Designing a minibinder against a lancelet globin

The target is a myoglobin-like protein from Branchiostoma, the lancelet. The binding site spans several helices and adjoining loops, mixing hydrophobic patches with charged side chains.

Target sequence: MSLSAADKKAVSDSWAKMSKPSFQDAGERVFLKLLKKDSTKAMFKKFKDIPRERLAGNAALREHGGKVVQALDDFIKGLDGSGHETVRNVGRIHKAAGMTNDNINLMKPILLELLDEVGCGDAKAAWDKLWNLFMTVHGDGC

Starting minibinder, 65 residues: QVRYTSREKAELMYKALRYLPFLLDDDDDDDEDERILRLLRRVAEQRPEYYDVYLDFRERYRRRR

The binder's first helix lies against target D74, E85, N89 and I93. The loop after it reaches target M43, F44, K45 and M99, while the other two helices meet target R92 and A96.

All structures and affinity changes here come from a computer's assessment of predicted complexes, and none is measured. Each variant edits the parent sequence, meaning the best binder so far. Residues belong to the binder unless marked as the target's.

Q: R18 grazes target K67, and L24 rests on target M43, F44 and M99. What does R18D/L24S do?

A: It is expected to reduce affinity sharply, and no reliable pose emerges. Losing leucine's hydrophobic contacts may unmoor the loop in this sequence.

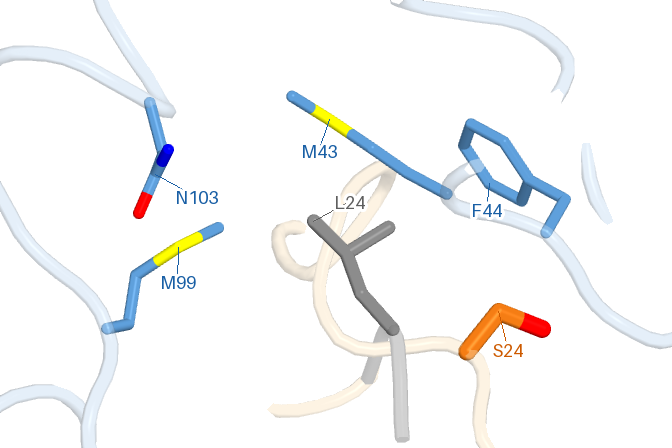
L24S beside target M43, F44 and M99, with the old side chain gray, the new one orange and target residues blue. The close-ups each come from a single predicted structure, whose polar contacts are dashed; only those that persist from model to model count as bonds in the text.

Q: L12 meets target E85, L24 target M43, F44 and M99, V43 target R92 and I93, and R47 the backbone of target G141. How does L12R/L24R/V43A/R47N fare?

A: Predicted affinity falls steeply, with no dependable placement. Added charge at a hydrophobic patch and thinner packing could both contribute.

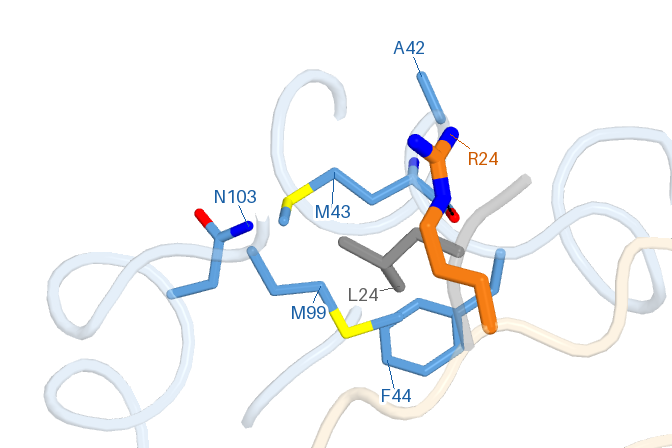
L24R near target M43, F44 and M99.

Q: L23 skims target M99, while D30 has no lasting contact. What about L23Y/D30E?

A: Expected affinity is about the same, so the parent sequence stays. Y23 lies against target M43, F44 and M99, but these extra contacts bring no evident gain.

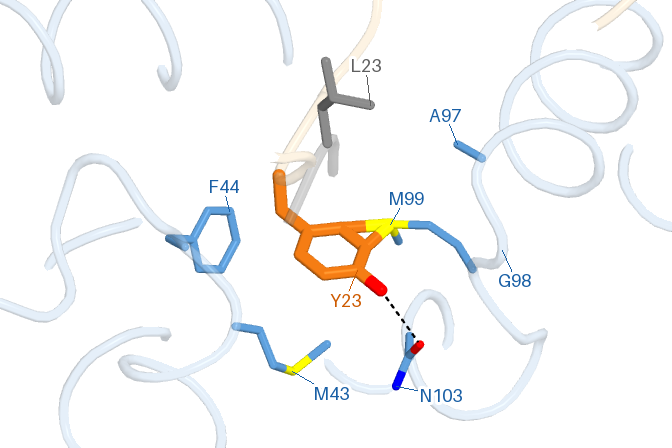
L23Y with target M43, F44 and M99.

Q: D26 brushes target K45 and K46, and R42 leans on target A96. What follows from D26S/R42Y?

A: A large reduction in affinity is expected, and the pose is uncertain. The variant may miss an acid near the lysines, or accommodate the rigid ring poorly.

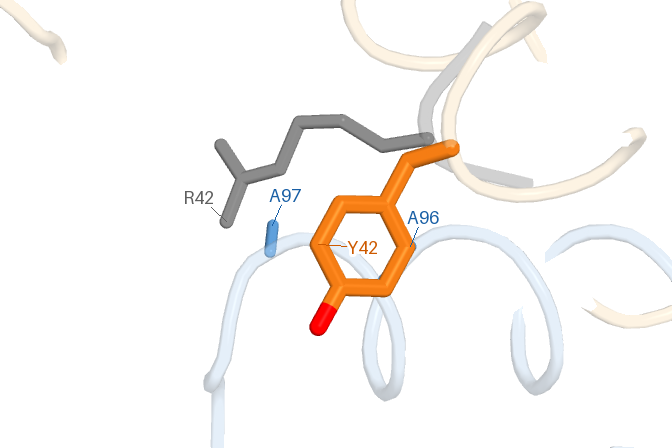
R42Y beside target A96 and A97.

Q: D29 grazes target K46, and Y50 hydrogen-bonds to target N89 and R92. What does D29E/Y50W change?

A: Predicted affinity hardly moves, and neither edit is kept. W50 still lies on target R92 without the hydrogen bonds, suggesting that aromatic packing can suffice here.

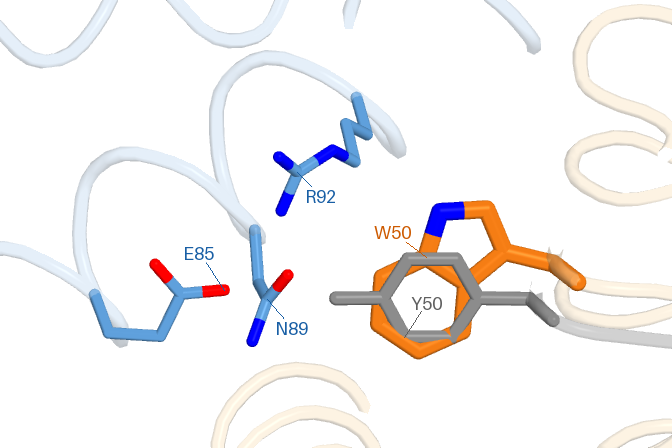
Y50W with target E85, N89 and R92.

Q: D27 touches target K45, R42 target A96, R47 target G141, and Y50 target N89 and R92. How does D27R/R42I/R47Y/Y50Q do?

A: It is expected to reduce affinity. Without a trustworthy pose the cause is unclear, though R27 would bring like charge toward target K45, and Q50 lacks a ring.

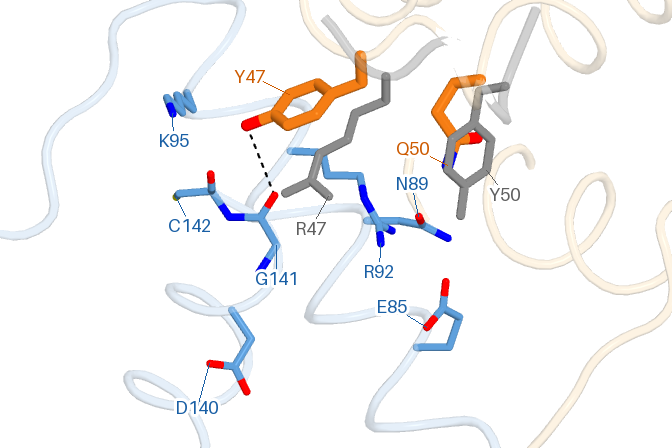
R47Y and Y50Q near target N89, R92 and G141.

Q: R18 and L20 lightly touch target K67 and H64 respectively, L24 covers target M43, F44 and M99, and D30 has no regular partner. What comes of R18D/L20V/L24S/D30E?

A: This variant is expected to enhance affinity and becomes the parent sequence. D18 forms a salt bridge with target K67, V20 nestles against target V90, I93 and H94, and S24 makes a backbone hydrogen bond with target M43. R18D/L24S alone fared badly, so the added pair makes the difference. V20's hydrophobic anchoring is the likelier cause, since E30 only brushes target K45.

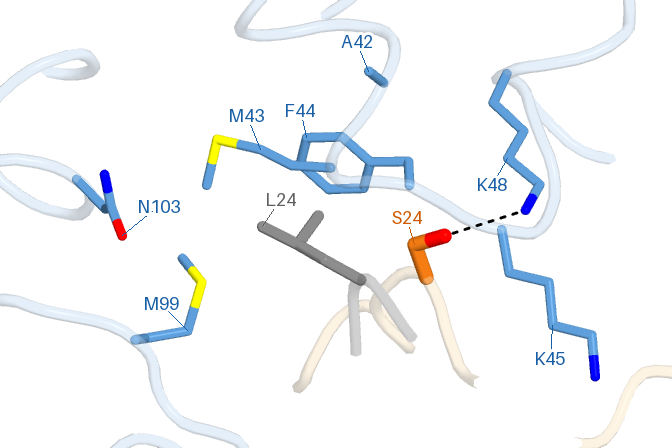
L24S among target M43, F44 and K45.

Q: L23 now sits on target A97 and M99, while E49 makes no consistent contact. What does L23Y/E49D do?

A: Enhanced affinity is predicted, and both edits carry forward. Y23 fits against target F44, H94 and M99 and hydrogen-bonds to the histidine. D49 stays off the interface, so tyrosine's ring and hydroxyl probably explain the gain. The earlier L23Y variant lacked this bond, suggesting that the surrounding loop matters.

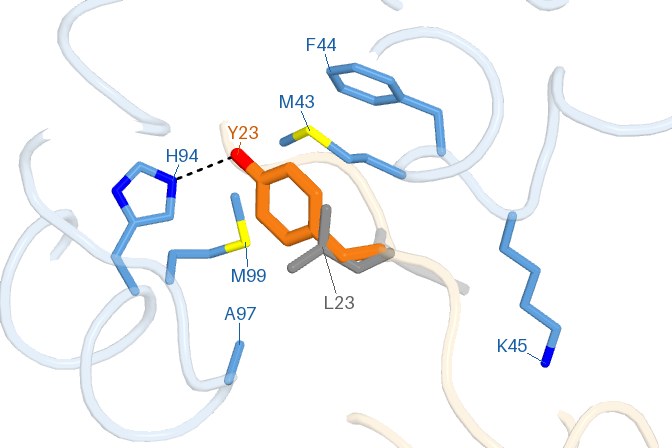
L23Y with target F44, H94 and M99.

Q: A16 lies against target N89 and V90, Y23 bonds to target H94, and D28 and E32 pair with target K48 and K46. What about A16W/Y23W/D28Y/E32W?

A: Expected affinity drops heavily, and the binder cannot be placed reliably. Tryptophan may overcrowd position 16, while the other edits remove Y23's hydroxyl and the salt-bridging acids.

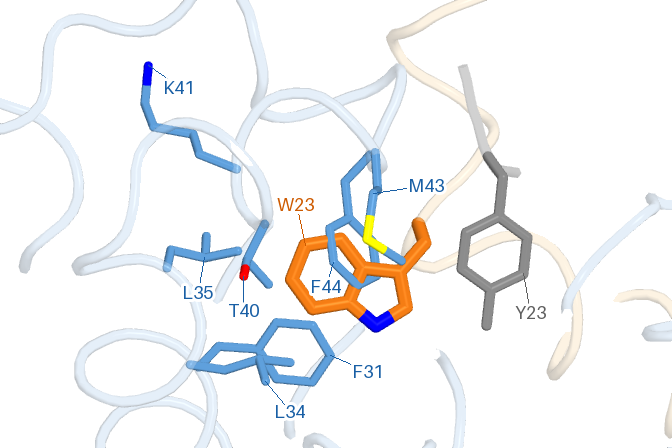
Y23W, laid onto the parent's pose, near target F31, M43 and F44.

Q: D18 pairs with target K67, V20 meets target V90 and I93, and Y23 and S24 bond to target H94 and M43. What happens with the reversions D18R/V20L/Y23L/S24L?

A: They are expected to reduce affinity greatly. R18 and L20 make only glancing contact, and L23 and L24 lie on target M99 without the hydrogen bonds. Hydrophobic bulk apparently cannot replace a specific fit.

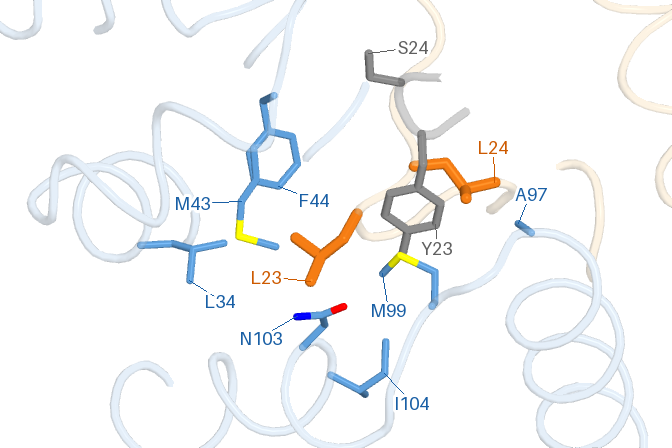
Y23L and S24L near target F44, A97 and M99, with the old binder laid onto the new pose.

Q: Y4 touches target E85, while hydrogen bonds join Y19 to target D74, Y23 to target H94, and R47 to target D140 and G141. How does Y4N/Y19F/Y23R/R47I fare?

A: Modelled affinity is much lower, and the binder shifts. F19 moves to target V68, A71 and H94, R23 to target M43, and I47 to target R92 and A96. The lost hydrogen bonds may have held the binder in register.

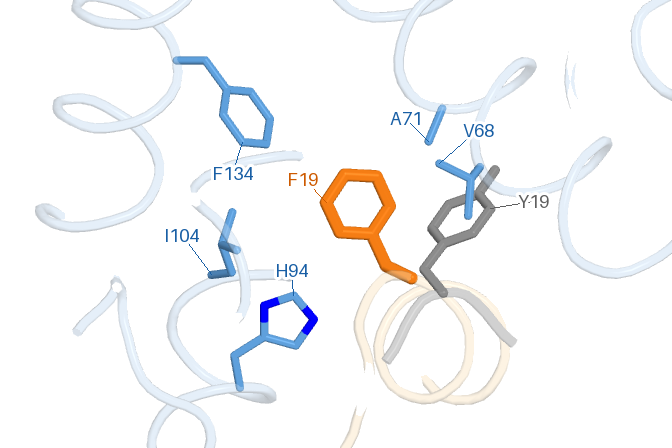
Y19F near target V68, A71 and H94, with the old binder laid onto the new pose.

Q: L12 meets target E85, D18 and E32 pair with target K67 and K46, and Y19 lies across target K67, Q70, A71 and T86. What does L12K/D18G/Y19N/E32D do?

A: The prediction is a large loss of affinity. K12 adds a backbone hydrogen bond to target N89, but both salt bridges vanish and N19 retains only target A71. Those losses likely outweigh the addition.

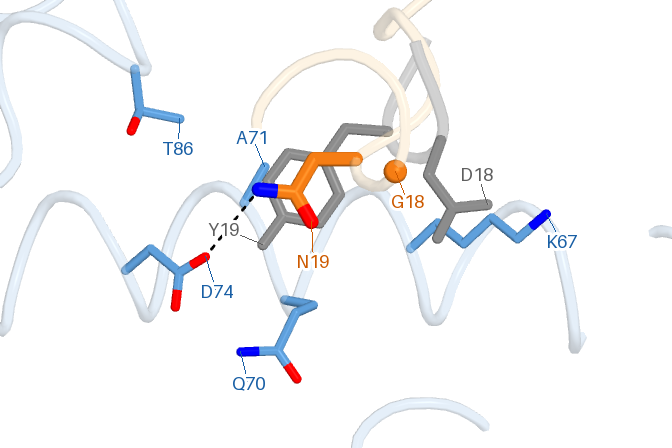
Y19N and D18G beside target K67, A71 and D74.

Q: L12 touches target E85, P21 target F44 and H64, D28 target K48, and R47 target D140 and G141. What follows from L12F/P21E/D28E/R47Y?

A: Affinity is expected to fall substantially. E21 gains a hydrogen bond to target H64 and Y47 rests on target R92, but E28 loses the salt bridge. The contacts alone hardly explain the drop, and losing proline's rigidity may contribute.

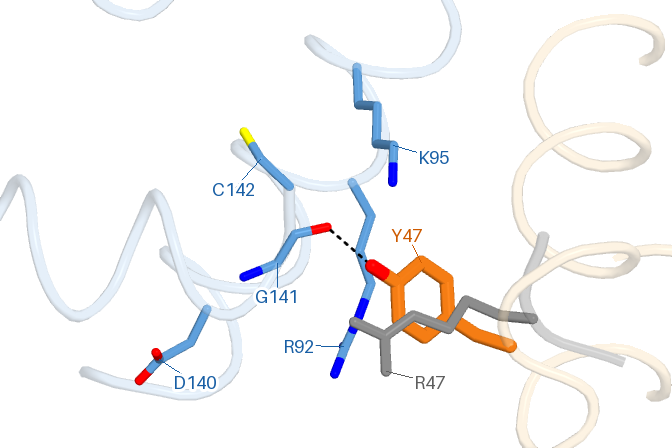
R47Y with target R92, D140 and G141.

Q: L17 rests on target I93, S24 and E30 hydrogen-bond to target M43 and K45, and D28 pairs with target K48. What about L17V/S24M/D28K/E30Q?

A: It is expected to reduce affinity severely. V17 keeps its partner, but the edited loop positions lose their bonds. Methionine may be too large for position 24, and the target's lysines probably repel K28.

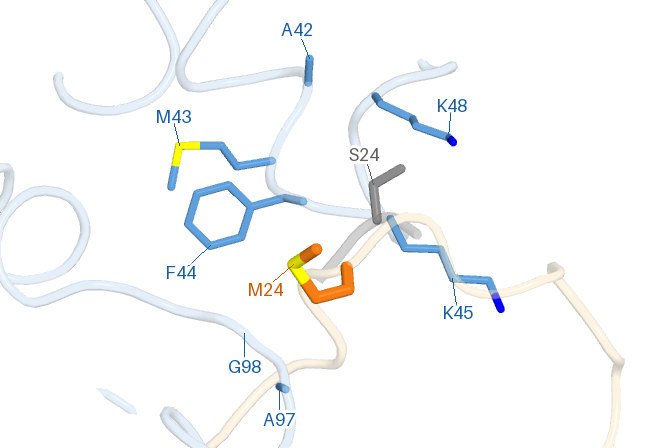
S24M beside target M43, F44 and K45.

Q: A16 sits against target N89 and V90, and D27 skims target K45. How does A16K/D27G do?

A: Predicted affinity plunges, leaving no credible pose. As with tryptophan, a large residue may not fit at position 16, though neither was tested alone.

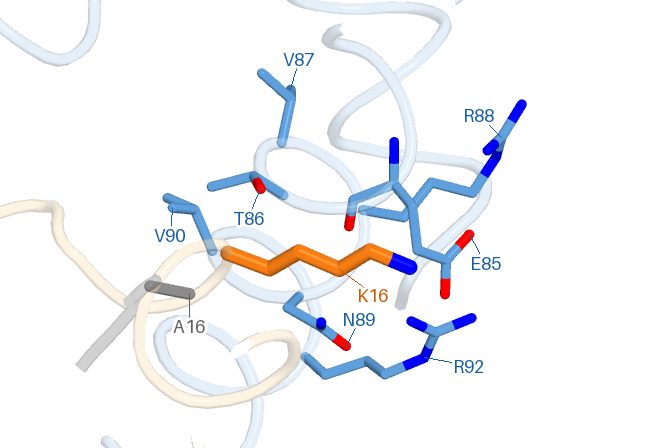
A16K, laid onto the parent's pose, near target T86, N89 and V90.

Q: M13 contacts target N89 and I93, and S24 bonds to the backbone of target M43. What comes of M13Y/S24L?

A: Much weaker binding is predicted, with no settled placement. Leucine may disturb the loop's close approach, or tyrosine may fit poorly where flexible methionine lay.

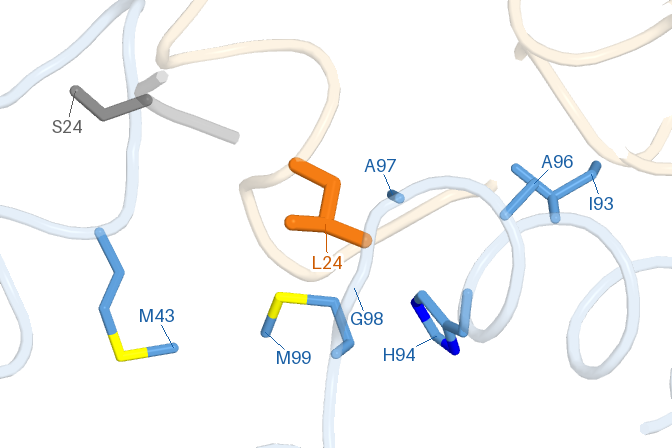
S24L, laid onto the parent's pose, near target M43, A97 and M99.

Q: V2 and D26 lack stable contacts, L12 meets target E85, and F22 shares a backbone hydrogen bond with target K45. What does V2P/L12M/F22V/D26G do?

A: It is expected to enhance affinity, and all four edits are kept. M12 stays on target E85, while V22 retains the bond and also presses against target K45. Elsewhere, P21 reaches target V68, D25 meets target A97, and D28 adds a backbone hydrogen bond with target K45. Smaller valine and flexible glycine may let the loop settle, but no edit is isolated.

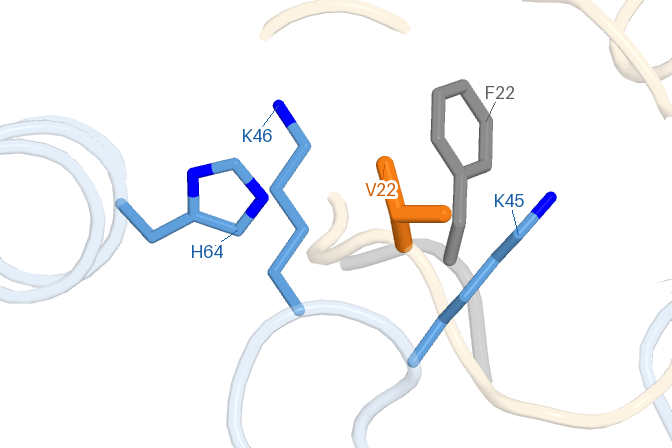
F22V with target K45, K46 and H64.

This variant is the best overall, with predicted affinity far above the start and a confidently modelled interface. It carries V2P/L12M/R18D/L20V/F22V/L23Y/L24S/D26G/D30E/E49D.

Final sequence: QPRYTSREKAEMMYKALDYVPVYSDGDDDEDEDERILRLLRRVAEQRPDYYDVYLDFRERYRRRR

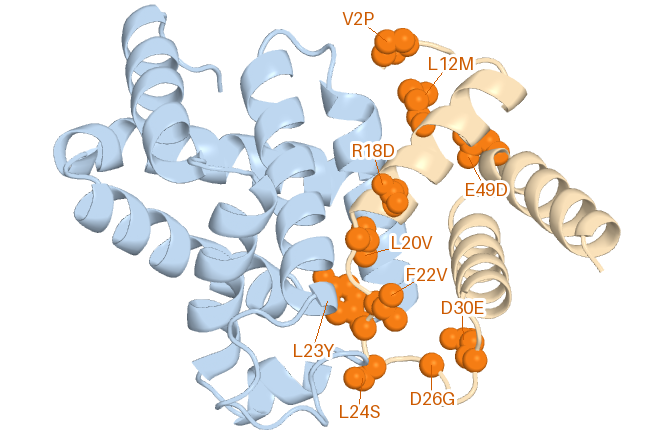
The final complex, with the target pale blue, the binder pale orange and side chains that differ from the start as orange spheres.

For this target, the predictions favor a closely fitted helix and loop. On the helix, that means hydrophobic M13 and L17 against target I93, small A16 beside target V90, acidic D18 facing target K67, and Y19 bonding to target D74. In the loop, they favor compact V20 on target V90 and I93, P21 and V22 along target F44 and K45, Y23 bonding to target H94, small S24 at target M43 when V20 is present, and acidic D28 facing target K48. Position 50 accepts tyrosine or tryptophan against target R92.

The predictions argue against bulk at positions 16 and 24 in this arrangement, replacing Y19 or Y23, and positive charge near the target's lysine-rich loop. Because the edits came in groups, each preference remains an inference.